Target, an amidohydrolase-related domain-containing protein from the PVC group: MDKKKSSFRIDAHQHFWVYNQEEYKWIDASMEKLQRNFLPPHLNKELKRNGIDFCVTVQARQTLQETKWLLELAQNNSFIKGIVGWVDLKSSSVEQDLEKFAAYKKFKGVRHLLQDEDDDRYMLQPDFKKGLSQLKKFDLTYDILIYPRHIKYACTLVYEFPQRLL
Starting binder, a minibinder of 83 residues: QRNRVLFTLRLLNGGDDDDDDDDDDDDRRVVDVRFRRGGDGDFEMEVREDPDNVELTIRTPDDEYRFILTDPNQLVQITLKLF

The predicted pose of the binder on its target:
Amino acid sequence: MDKKKSSFRIDAHQHFWVYNQEEYKWIDASMEKLQRNFLPPHLNKELKRNGIDFCVTVQARQTLQETKWLLELAQNNSFIKGIVGWVDLKSSSVEQDLEKFAAYKKFKGVRHLLQDEDDDRYMLQPDFKKGLSQLKKFDLTYDILIYPRHIKYACTLVYEFPQRLL
Amino acid sequence: QRNRVLFTLRLLNGGDDDDDDDDDDDDRRVVDVRFRRGGDGDFEMEVREDPDNVELTIRTPDDEYRFILTDPNQLVQITLKLF
């Protein structure tokens, strides 16, 4: 049910990509309008048409290359005010990856497509949580993207972090 | 700095598939709740699962928020920030 005290404004949330069926398998045949490139000149035009001044861009792939590409796009397009990218939170190099991307002022957070993982408890894996804990030192957000069946695990994660931070 | 969590919940839907000259917004938002965990008695989260739905209840010192999710394919995004 809807909350009675909070009708909060939802920030713009959009993706850029150069469409490729193999890298964007979640875009199937029923999503024909998404089977095209989405790049900054096109988006800037659409935002202006709708009276929207700025956007935050969010990852669509789980690659370091996309995170770097989005950050470079934001550097060259002032209407892009923030990037929520992807890093491999389970990687032994996660701190180095985060440090590299945090050099970009517009790097604001990380998202992982948890709804697609075979393990419903993926977010509770020790190495994932260890990587997630690194985001604090870089002042980054984390977006948990899931289906309703995962909410109980997301709740466990939320409770666990304030109690486990040193 | 205090250890706090900023929590935002968003419900995402299938976007604007009918609009040919529309904006690029793929995420659908139904509800955007923002609150912060800190101090004494910040918030509690409770999940109840039925065969037909998932109910998430979030209680803060002043309010109670209840989300009833009946579509098992509803995308839910929870944004966390650790301080």

The site on the target has two main parts. One is a strand, Tyr142 to Ile146, which the binder's last strand pairs with, backbone to backbone, through its Val76, Ile78 and Leu80. The other is a helix running from Pro148 to Tyr159, whose Ile151, Cys155 and Val158 offer a greasy face to the binder's Phe7, Met45, Val47 and Leu56. Charge sits around these patches: the binder's Glu49 forms a salt bridge with the target's Lys152, and its Lys81 forms one with Asp139.

Nothing here was tested at the bench; the structures and the effects on binding all come from a model. Each step alters the incumbent, meaning the best design so far.

Step 1: Phe7→Met/Tyr65→His

Phe7, on the binder's first strand, packs against the target's Val158. Tyr65, on strand 5, has no steady contact with the target. Explain how Phe7→Met/Tyr65→His changes binding to the target.

Prediction: It strengthens binding, and the double variant becomes the incumbent. The contacts don't show why. Met7 only grazes Val158, His65 still touches nothing, and the binder shifts, losing hydrogen bonds to Lys136 while Phe43 picks up packing on Tyr159.

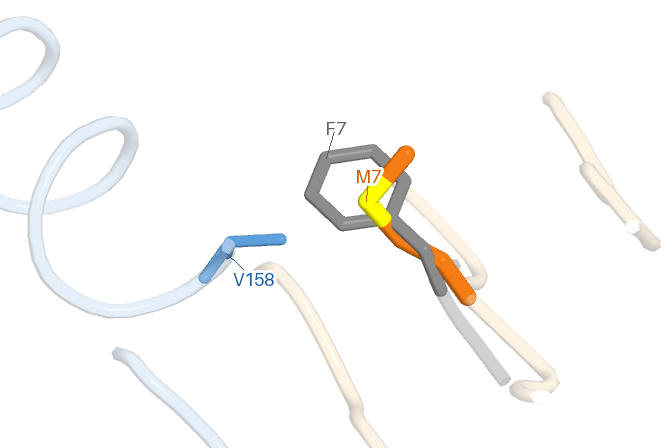
Phe7→Met near the target's Val158, with the old side chain in gray, the new one in orange and the target in blue. Each close-up shows one of several predicted models, with close polar atoms joined by dashes; only those that persist from model to model count as bonds in the text.

Step 2: Met45→His/Asn73→Leu

Met45, in the middle of the sheet, packs on the target's Cys155, Val158 and Tyr159, and its backbone hydrogen-bonds to Tyr159. Asn73, in a loop, grazes Tyr147. Does Met45→His/Asn73→Leu improve binding to the target?

Prediction: No, it makes binding worse, so the incumbent stands. His45 loses Val158, though it keeps Cys155 and a hydrogen bond to Tyr159, while Leu73 gains packing on Tyr147. A likely reason is that the more polar histidine suits this greasy patch less well than methionine.

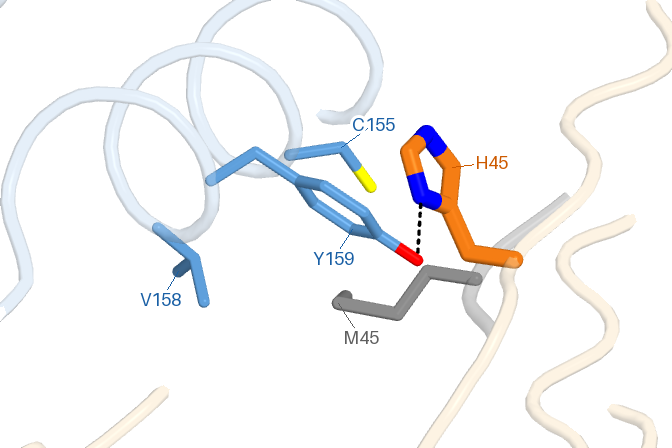
Met45→His beside the target's Cys155, Val158 and Tyr159.

Step 3: Asp24→Gly/Asp25→Ser

Both aspartates belong to the binder's long acidic loop, and neither has a steady contact with the target. Does the Asp24→Gly/Asp25→Ser variant retain less affinity for the target than the incumbent?

Prediction: No, it retains about the same, and the incumbent is kept. Gly24 and Ser25 make no steady contact either, which fits a change that the interface hardly notices.

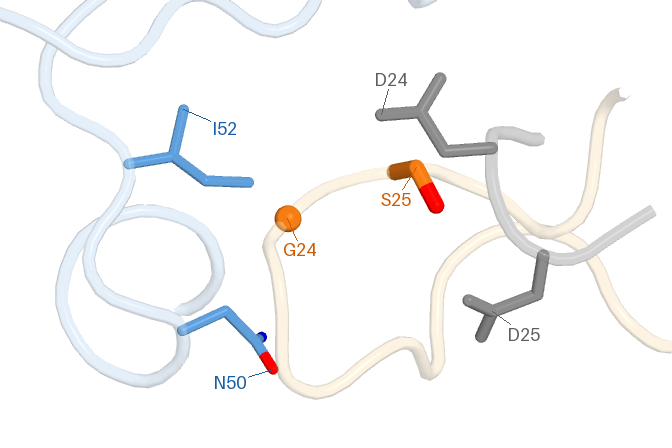
Asp24→Gly/Asp25→Ser, with the old binder laid onto the new pose and the target's Asn50 and Ile52 drawn.

Step 4: Leu69→Asn/Val76→Phe

Leu69 packs on the target's Pro148. Val76 pairs with Ile146 through its backbone, at one end of the strand pairing. Please excuse the basic question, but what does Leu69→Asn/Val76→Phe do to affinity for the target?

Prediction: It reduces it, and the incumbent stays. Phe76 keeps the backbone pairing and adds packing on Pro148 and Ile151, while Asn69 scarcely reaches Pro148. Swapping a greasy side chain for a polar one at 69 may be the cost, but the two substitutions were not separated.

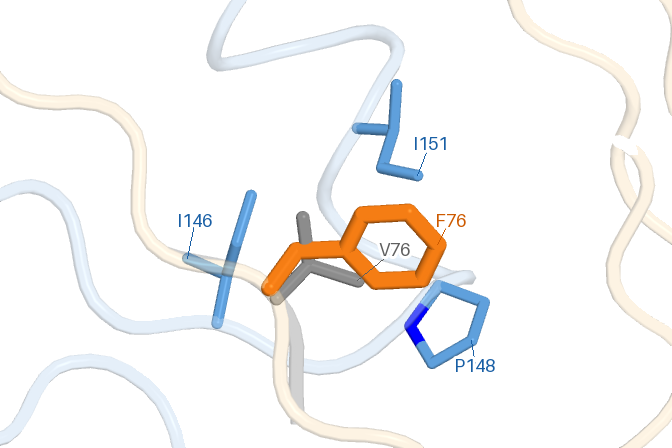
Val76→Phe near the target's Ile146, Pro148 and Ile151.

Step 5: Asp19→Asn/Leu80→Lys

Asp19 is a loop residue without steady contact. Leu80, on the last strand, pairs with the target's Tyr142 through its backbone and packs on Ile144 and Val158. Explain how Asp19→Asn/Leu80→Lys changes binding to the target.

Prediction: It badly weakens binding, and the incumbent holds. The binder shifts, and Lys80 loses the pairing and the packing, merely brushing Thr141 and Leu166. Asn19 still touches nothing. Probably a charged side chain is a poor replacement for leucine between Ile144 and Val158.

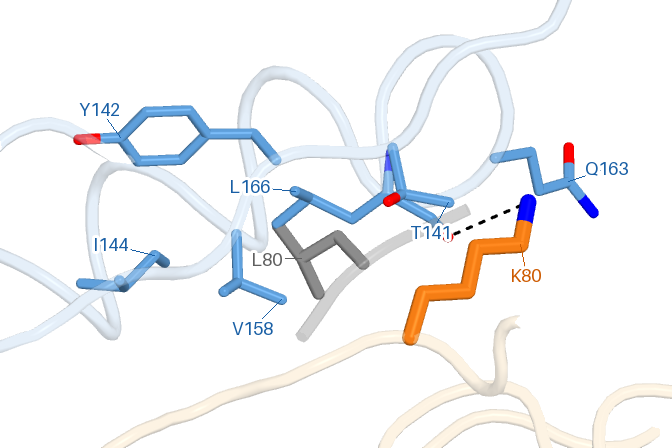
Leu80→Lys, with the target's Tyr142, Ile144, Val158 and neighboring residues drawn.

Step 6: Asp21→Glu/Asp23→Asn/Val76→Glu

Asp21 has no steady contact, and Asp23 lies near a like charge, the target's Asp11. Val76 is back at its backbone pairing with Ile146. Does Asp21→Glu/Asp23→Asn/Val76→Glu improve binding to the target?

Prediction: No, it makes binding far worse, and the incumbent remains. The model can't place this variant with confidence, so there are no new contacts to read. One plausible cause is the negative charge put at 76, close to Ile146, though three substitutions came together.

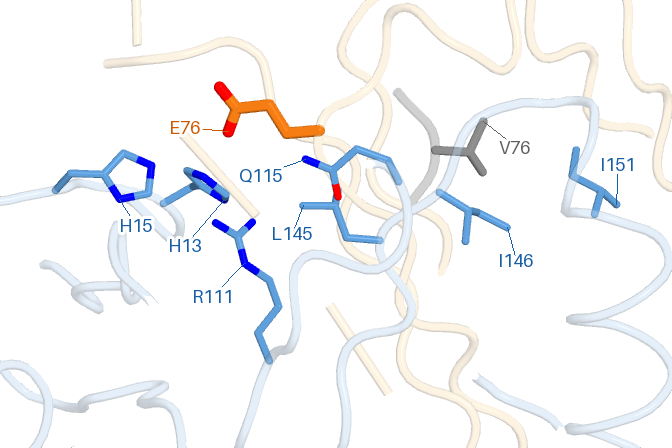
Val76→Glu laid onto the earlier design's pose, with target residues including Leu145, Ile146 and Ile151.

Step 7: Ile78→Arg/Leu80→Asp

Ile78 and Leu80 both pair with the target's strand through their backbones. Ile78 also packs on Ile144, and Leu80 on Ile144 and Val158. Does the Ile78→Arg/Leu80→Asp variant retain less affinity for the target than the incumbent?

Prediction: Yes, it retains far less, and the incumbent carries on. No trustworthy placement comes out of the model. Two charged side chains have replaced two greasy ones facing Ile144, which probably disfavors the docking, but the share of each is unknown.

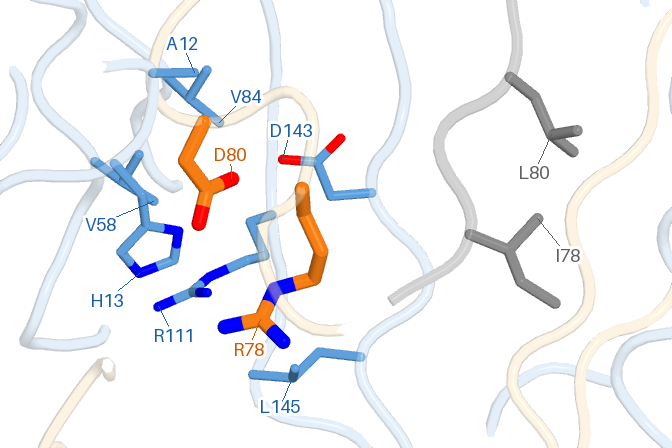
Ile78→Arg/Leu80→Asp laid onto the earlier design's pose, with target residues including Arg111, Asp143 and Leu145.

Step 8: Glu44→Tyr/Gln74→Trp

Glu44 grazes the target's Tyr159. Gln74, in the loop before the last strand, lightly touches Ile146, Tyr147 and Pro148. Please excuse the basic question, but what does Glu44→Tyr/Gln74→Trp do to affinity for the target?

Prediction: It lowers it, and the incumbent stays in place. Tyr44 has no steady contact, and the much larger Trp74 makes only the same light touches as glutamine did. Nearby, Val76 and Lys81 even gain packing, so the contacts leave the loss unexplained.

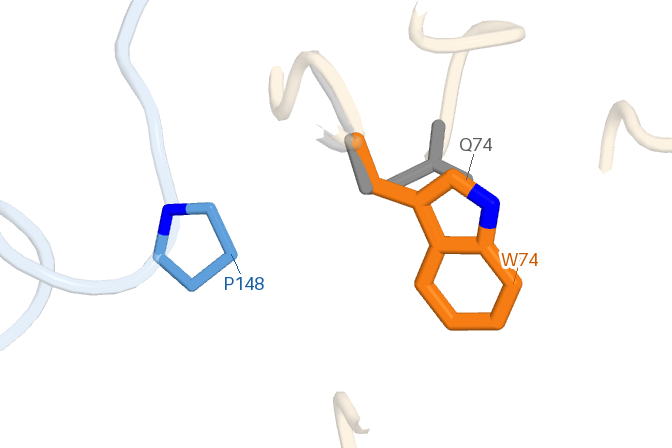
Gln74→Trp beside the target's Pro148.

Step 9: Leu69→Met/Gln74→Phe/Gln77→Trp

Leu69 packs on the target's Pro148, and Gln74 lightly touches the same area. Gln77 hydrogen-bonds to Arg111 and packs on Asp143. Explain how Leu69→Met/Gln74→Phe/Gln77→Trp changes binding to the target.

Prediction: It weakens binding, and the incumbent is retained. All three new side chains find packing: Met69 on Pro148 and Ile151, Phe74 on Pro148, and Trp77 on a wide patch including His13, Arg111 and Leu145. The binder shifts too, so bulk may be forcing a less favorable fit.

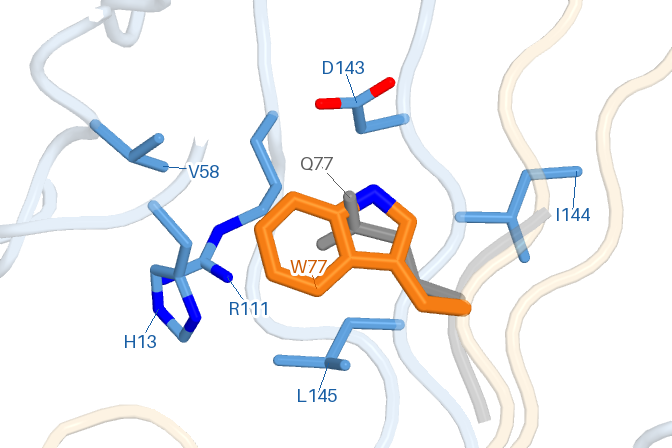
Gln77→Trp among the target's His13, Val58, Arg111, Asp143, Ile144 and Leu145.

Step 10: Asp16→Glu/Leu80→Glu

Asp16, at the start of the acidic loop, barely meets the target's His15. Leu80 has the same pairing with Tyr142 and packing on Ile144 and Val158 as before. Does Asp16→Glu/Leu80→Glu improve binding to the target?

Prediction: No, it makes binding worse, and the incumbent is unchanged. Glu16 gains packing on Leu34, but Glu80 gives up its old partners for Leu166 as the binder shifts. Again, a charge where leucine met greasy neighbors is the likeliest problem.

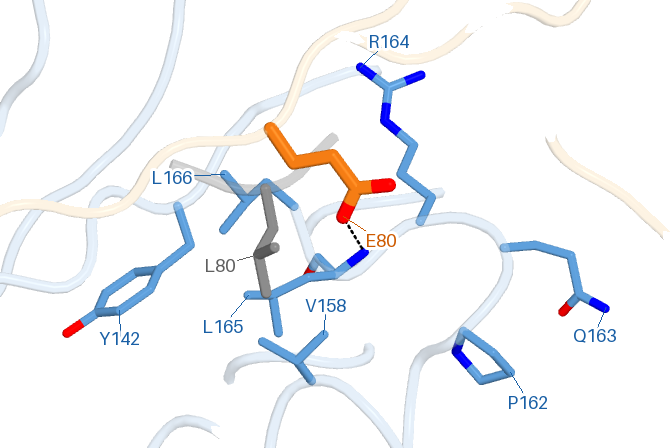
Leu80→Glu, with target residues including Tyr142, Val158 and Leu166.

Step 11: Asp25→Ser/Asp32→Glu/Leu82→Ala

Asp25 and Asp32 have no steady contact. Leu82, near the end of the last strand, packs on the target's Lys136 and Leu165. Does the Asp25→Ser/Asp32→Glu/Leu82→Ala variant retain less affinity for the target than the incumbent?

Prediction: No, it holds more, and all three substitutions carry forward in a new incumbent. Ala82 packs on Lys136, Phe161 and Pro162, while Ser25 and Glu32 still touch nothing. The smaller side chain may let the binder sit better against this loop, though the effect was not isolated.

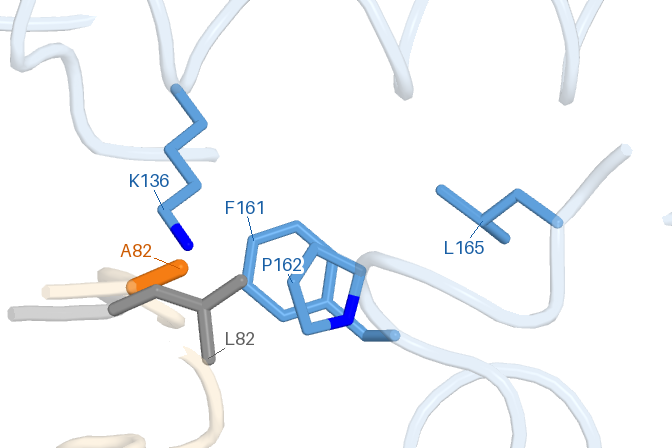
Leu82→Ala beside the target's Lys136, Phe161, Pro162 and Leu165.

Step 12: Asp21→Val/Gln77→Leu

Asp21 has no steady contact. Gln77 hydrogen-bonds to the target's Arg111 and Asp143 and packs on Asp143. Please excuse the basic question, but what does Asp21→Val/Gln77→Leu do to affinity for the target?

Prediction: It raises it, and the pair joins the incumbent. Leu77 gives up the hydrogen bonds but packs on Asp143 and Leu145, and Val21 now packs on Glu46. Greasy contact with Leu145 may outweigh the lost polar ones, but either substitution could be responsible.

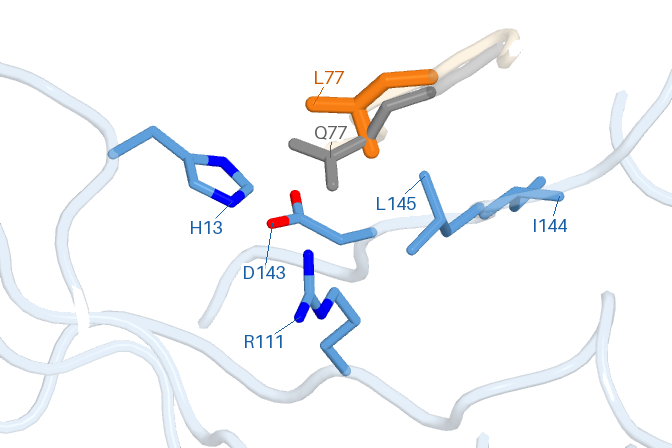
Gln77→Leu near the target's His13, Arg111, Asp143, Ile144 and Leu145.

Step 13: Leu56→Ser/Asn73→His

Leu56, on strand 4, packs on the target's Ile151. Asn73 grazes Tyr147. Explain how Leu56→Ser/Asn73→His changes binding to the target.

Prediction: It severely weakens binding, so the incumbent stays. The model loses confidence in where the binder sits. Serine is small and polar, and so probably a weak partner for Ile151, though His73 may contribute.

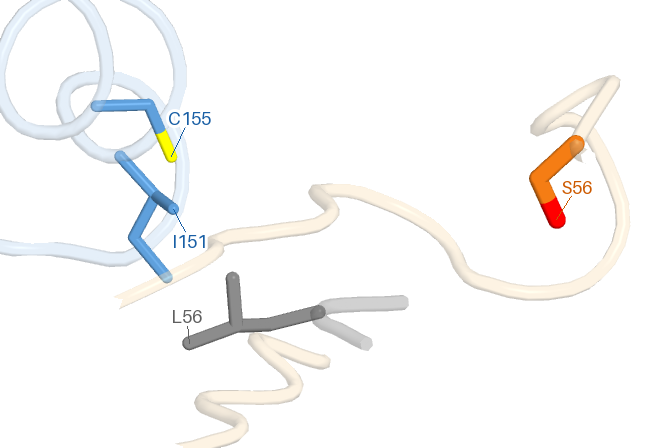
Leu56→Ser laid onto the earlier design's pose, with the target's Ile151 and Cys155.

Step 14: Asp20→Glu/Ile78→Gln

Asp20 barely touches the target's Lys33 and Leu34. Ile78 pairs with Ile144 through its backbone and packs on it. Does Asp20→Glu/Ile78→Gln improve binding to the target?

Prediction: No, it makes binding much worse, and the incumbent stands. Once more, the pose can't be trusted. Glutamine carries no charge, so polarity alone may be enough to spoil the packing on Ile144.

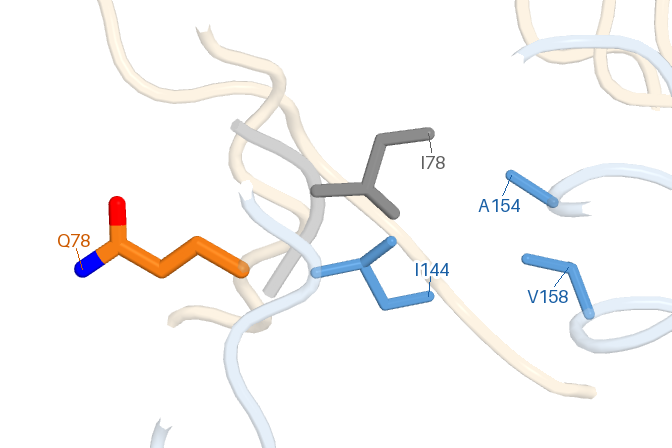
Ile78→Gln laid onto the earlier design's pose, with the target's Ile144, Ala154 and Val158.

Step 15: Asp22→Leu/Phe43→Tyr

Asp22 has no steady contact, and Phe43 packs on the target's Val158. Does the Asp22→Leu/Phe43→Tyr variant retain less affinity for the target than the incumbent?

Prediction: Yes, it retains less, and the incumbent is kept. Leu22 gains packing on Leu47 and Asn50, and Tyr43 still packs on Val158, while Val76 loses its packing on Ile146. These contacts don't clearly account for the drop.

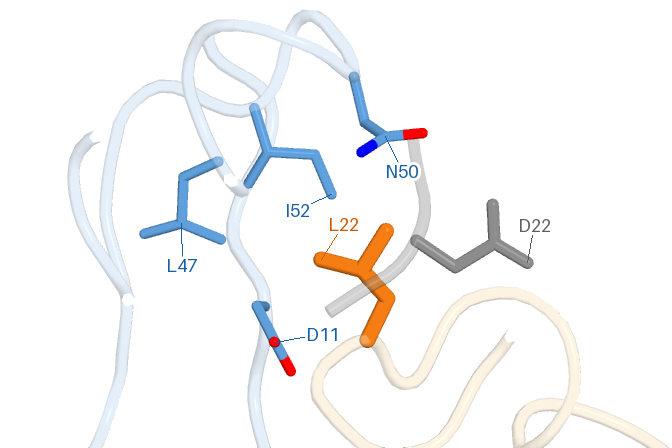
Asp22→Leu, with the old binder laid onto the new pose and the target's Asp11, Leu47, Asn50 and Ile52 drawn.

Step 16: Arg37→Tyr/Leu56→Lys

The side chain of Arg37, on strand 2, hydrogen-bonds to the backbone of the target's Val158 and Phe161. Leu56 packs on Ile151. Please excuse the basic question, but what does Arg37→Tyr/Leu56→Lys do to affinity for the target?

Prediction: It sharply reduces it, and the incumbent remains. The binder shifts, and neither Tyr37 nor Lys56 keeps a steady contact. Losing arginine's hydrogen bonds and leucine's greasy packing together fits the result, but the shares can't be divided.

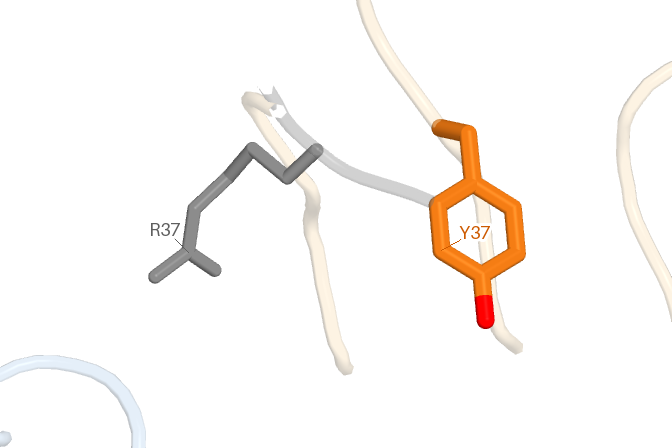
Arg37→Tyr, with the old binder laid onto the new pose; no target residue is close enough to be drawn.

The best design overall is the incumbent from step 12, predicted to bind far better than the start. It carries Phe7→Met, Asp21→Val, Asp25→Ser, Asp32→Glu, Tyr65→His, Gln77→Leu and Leu82→Ala.

Final design: QRNRVLMTLRLLNGGDDDDDVDDDSDDRRVVEVRFRRGGDGDFEMEVREDPDNVELTIRTPDDEHRFILTDPNQLVLITLKAF

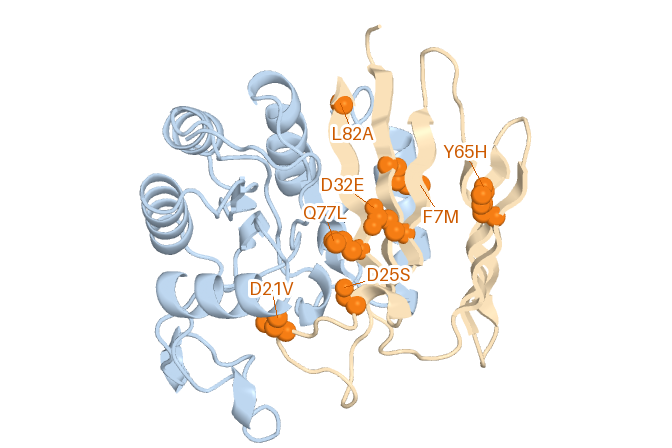
The whole final complex, with the target in pale blue, the binder in pale orange and the side chains that differ from the start as orange spheres.

What this target wants from a binder

The predictions favor a last strand that pairs with the target's Tyr142 to Ile146 and keeps greasy side chains at 78 and 80. Every polar or charged replacement tried there loses, though always alongside another substitution. Position 76 looks similar: glutamate fares very badly and phenylalanine also loses, both in combinations, so valine is the safe choice.

Against the target's helix, leucine at 56 is favored for Ile151, since serine and lysine both appear in variants that lose heavily. Methionine at 45 looks better than histidine, and Arg37 is worth keeping for its hydrogen bonds to the target's backbone.

Size matters at the edges. Leucine at 77 and alanine at 82 appear in improved designs, while tryptophan at 77 appears in a weaker one, despite its many contacts. More contact is not always better here. The acidic loop tolerates some change, but its effects are mostly entangled with others. The salt bridges from Glu49 to Lys152 and from Lys81 to Asp139 were never altered directly; keeping them is sensible, but untested even in the model.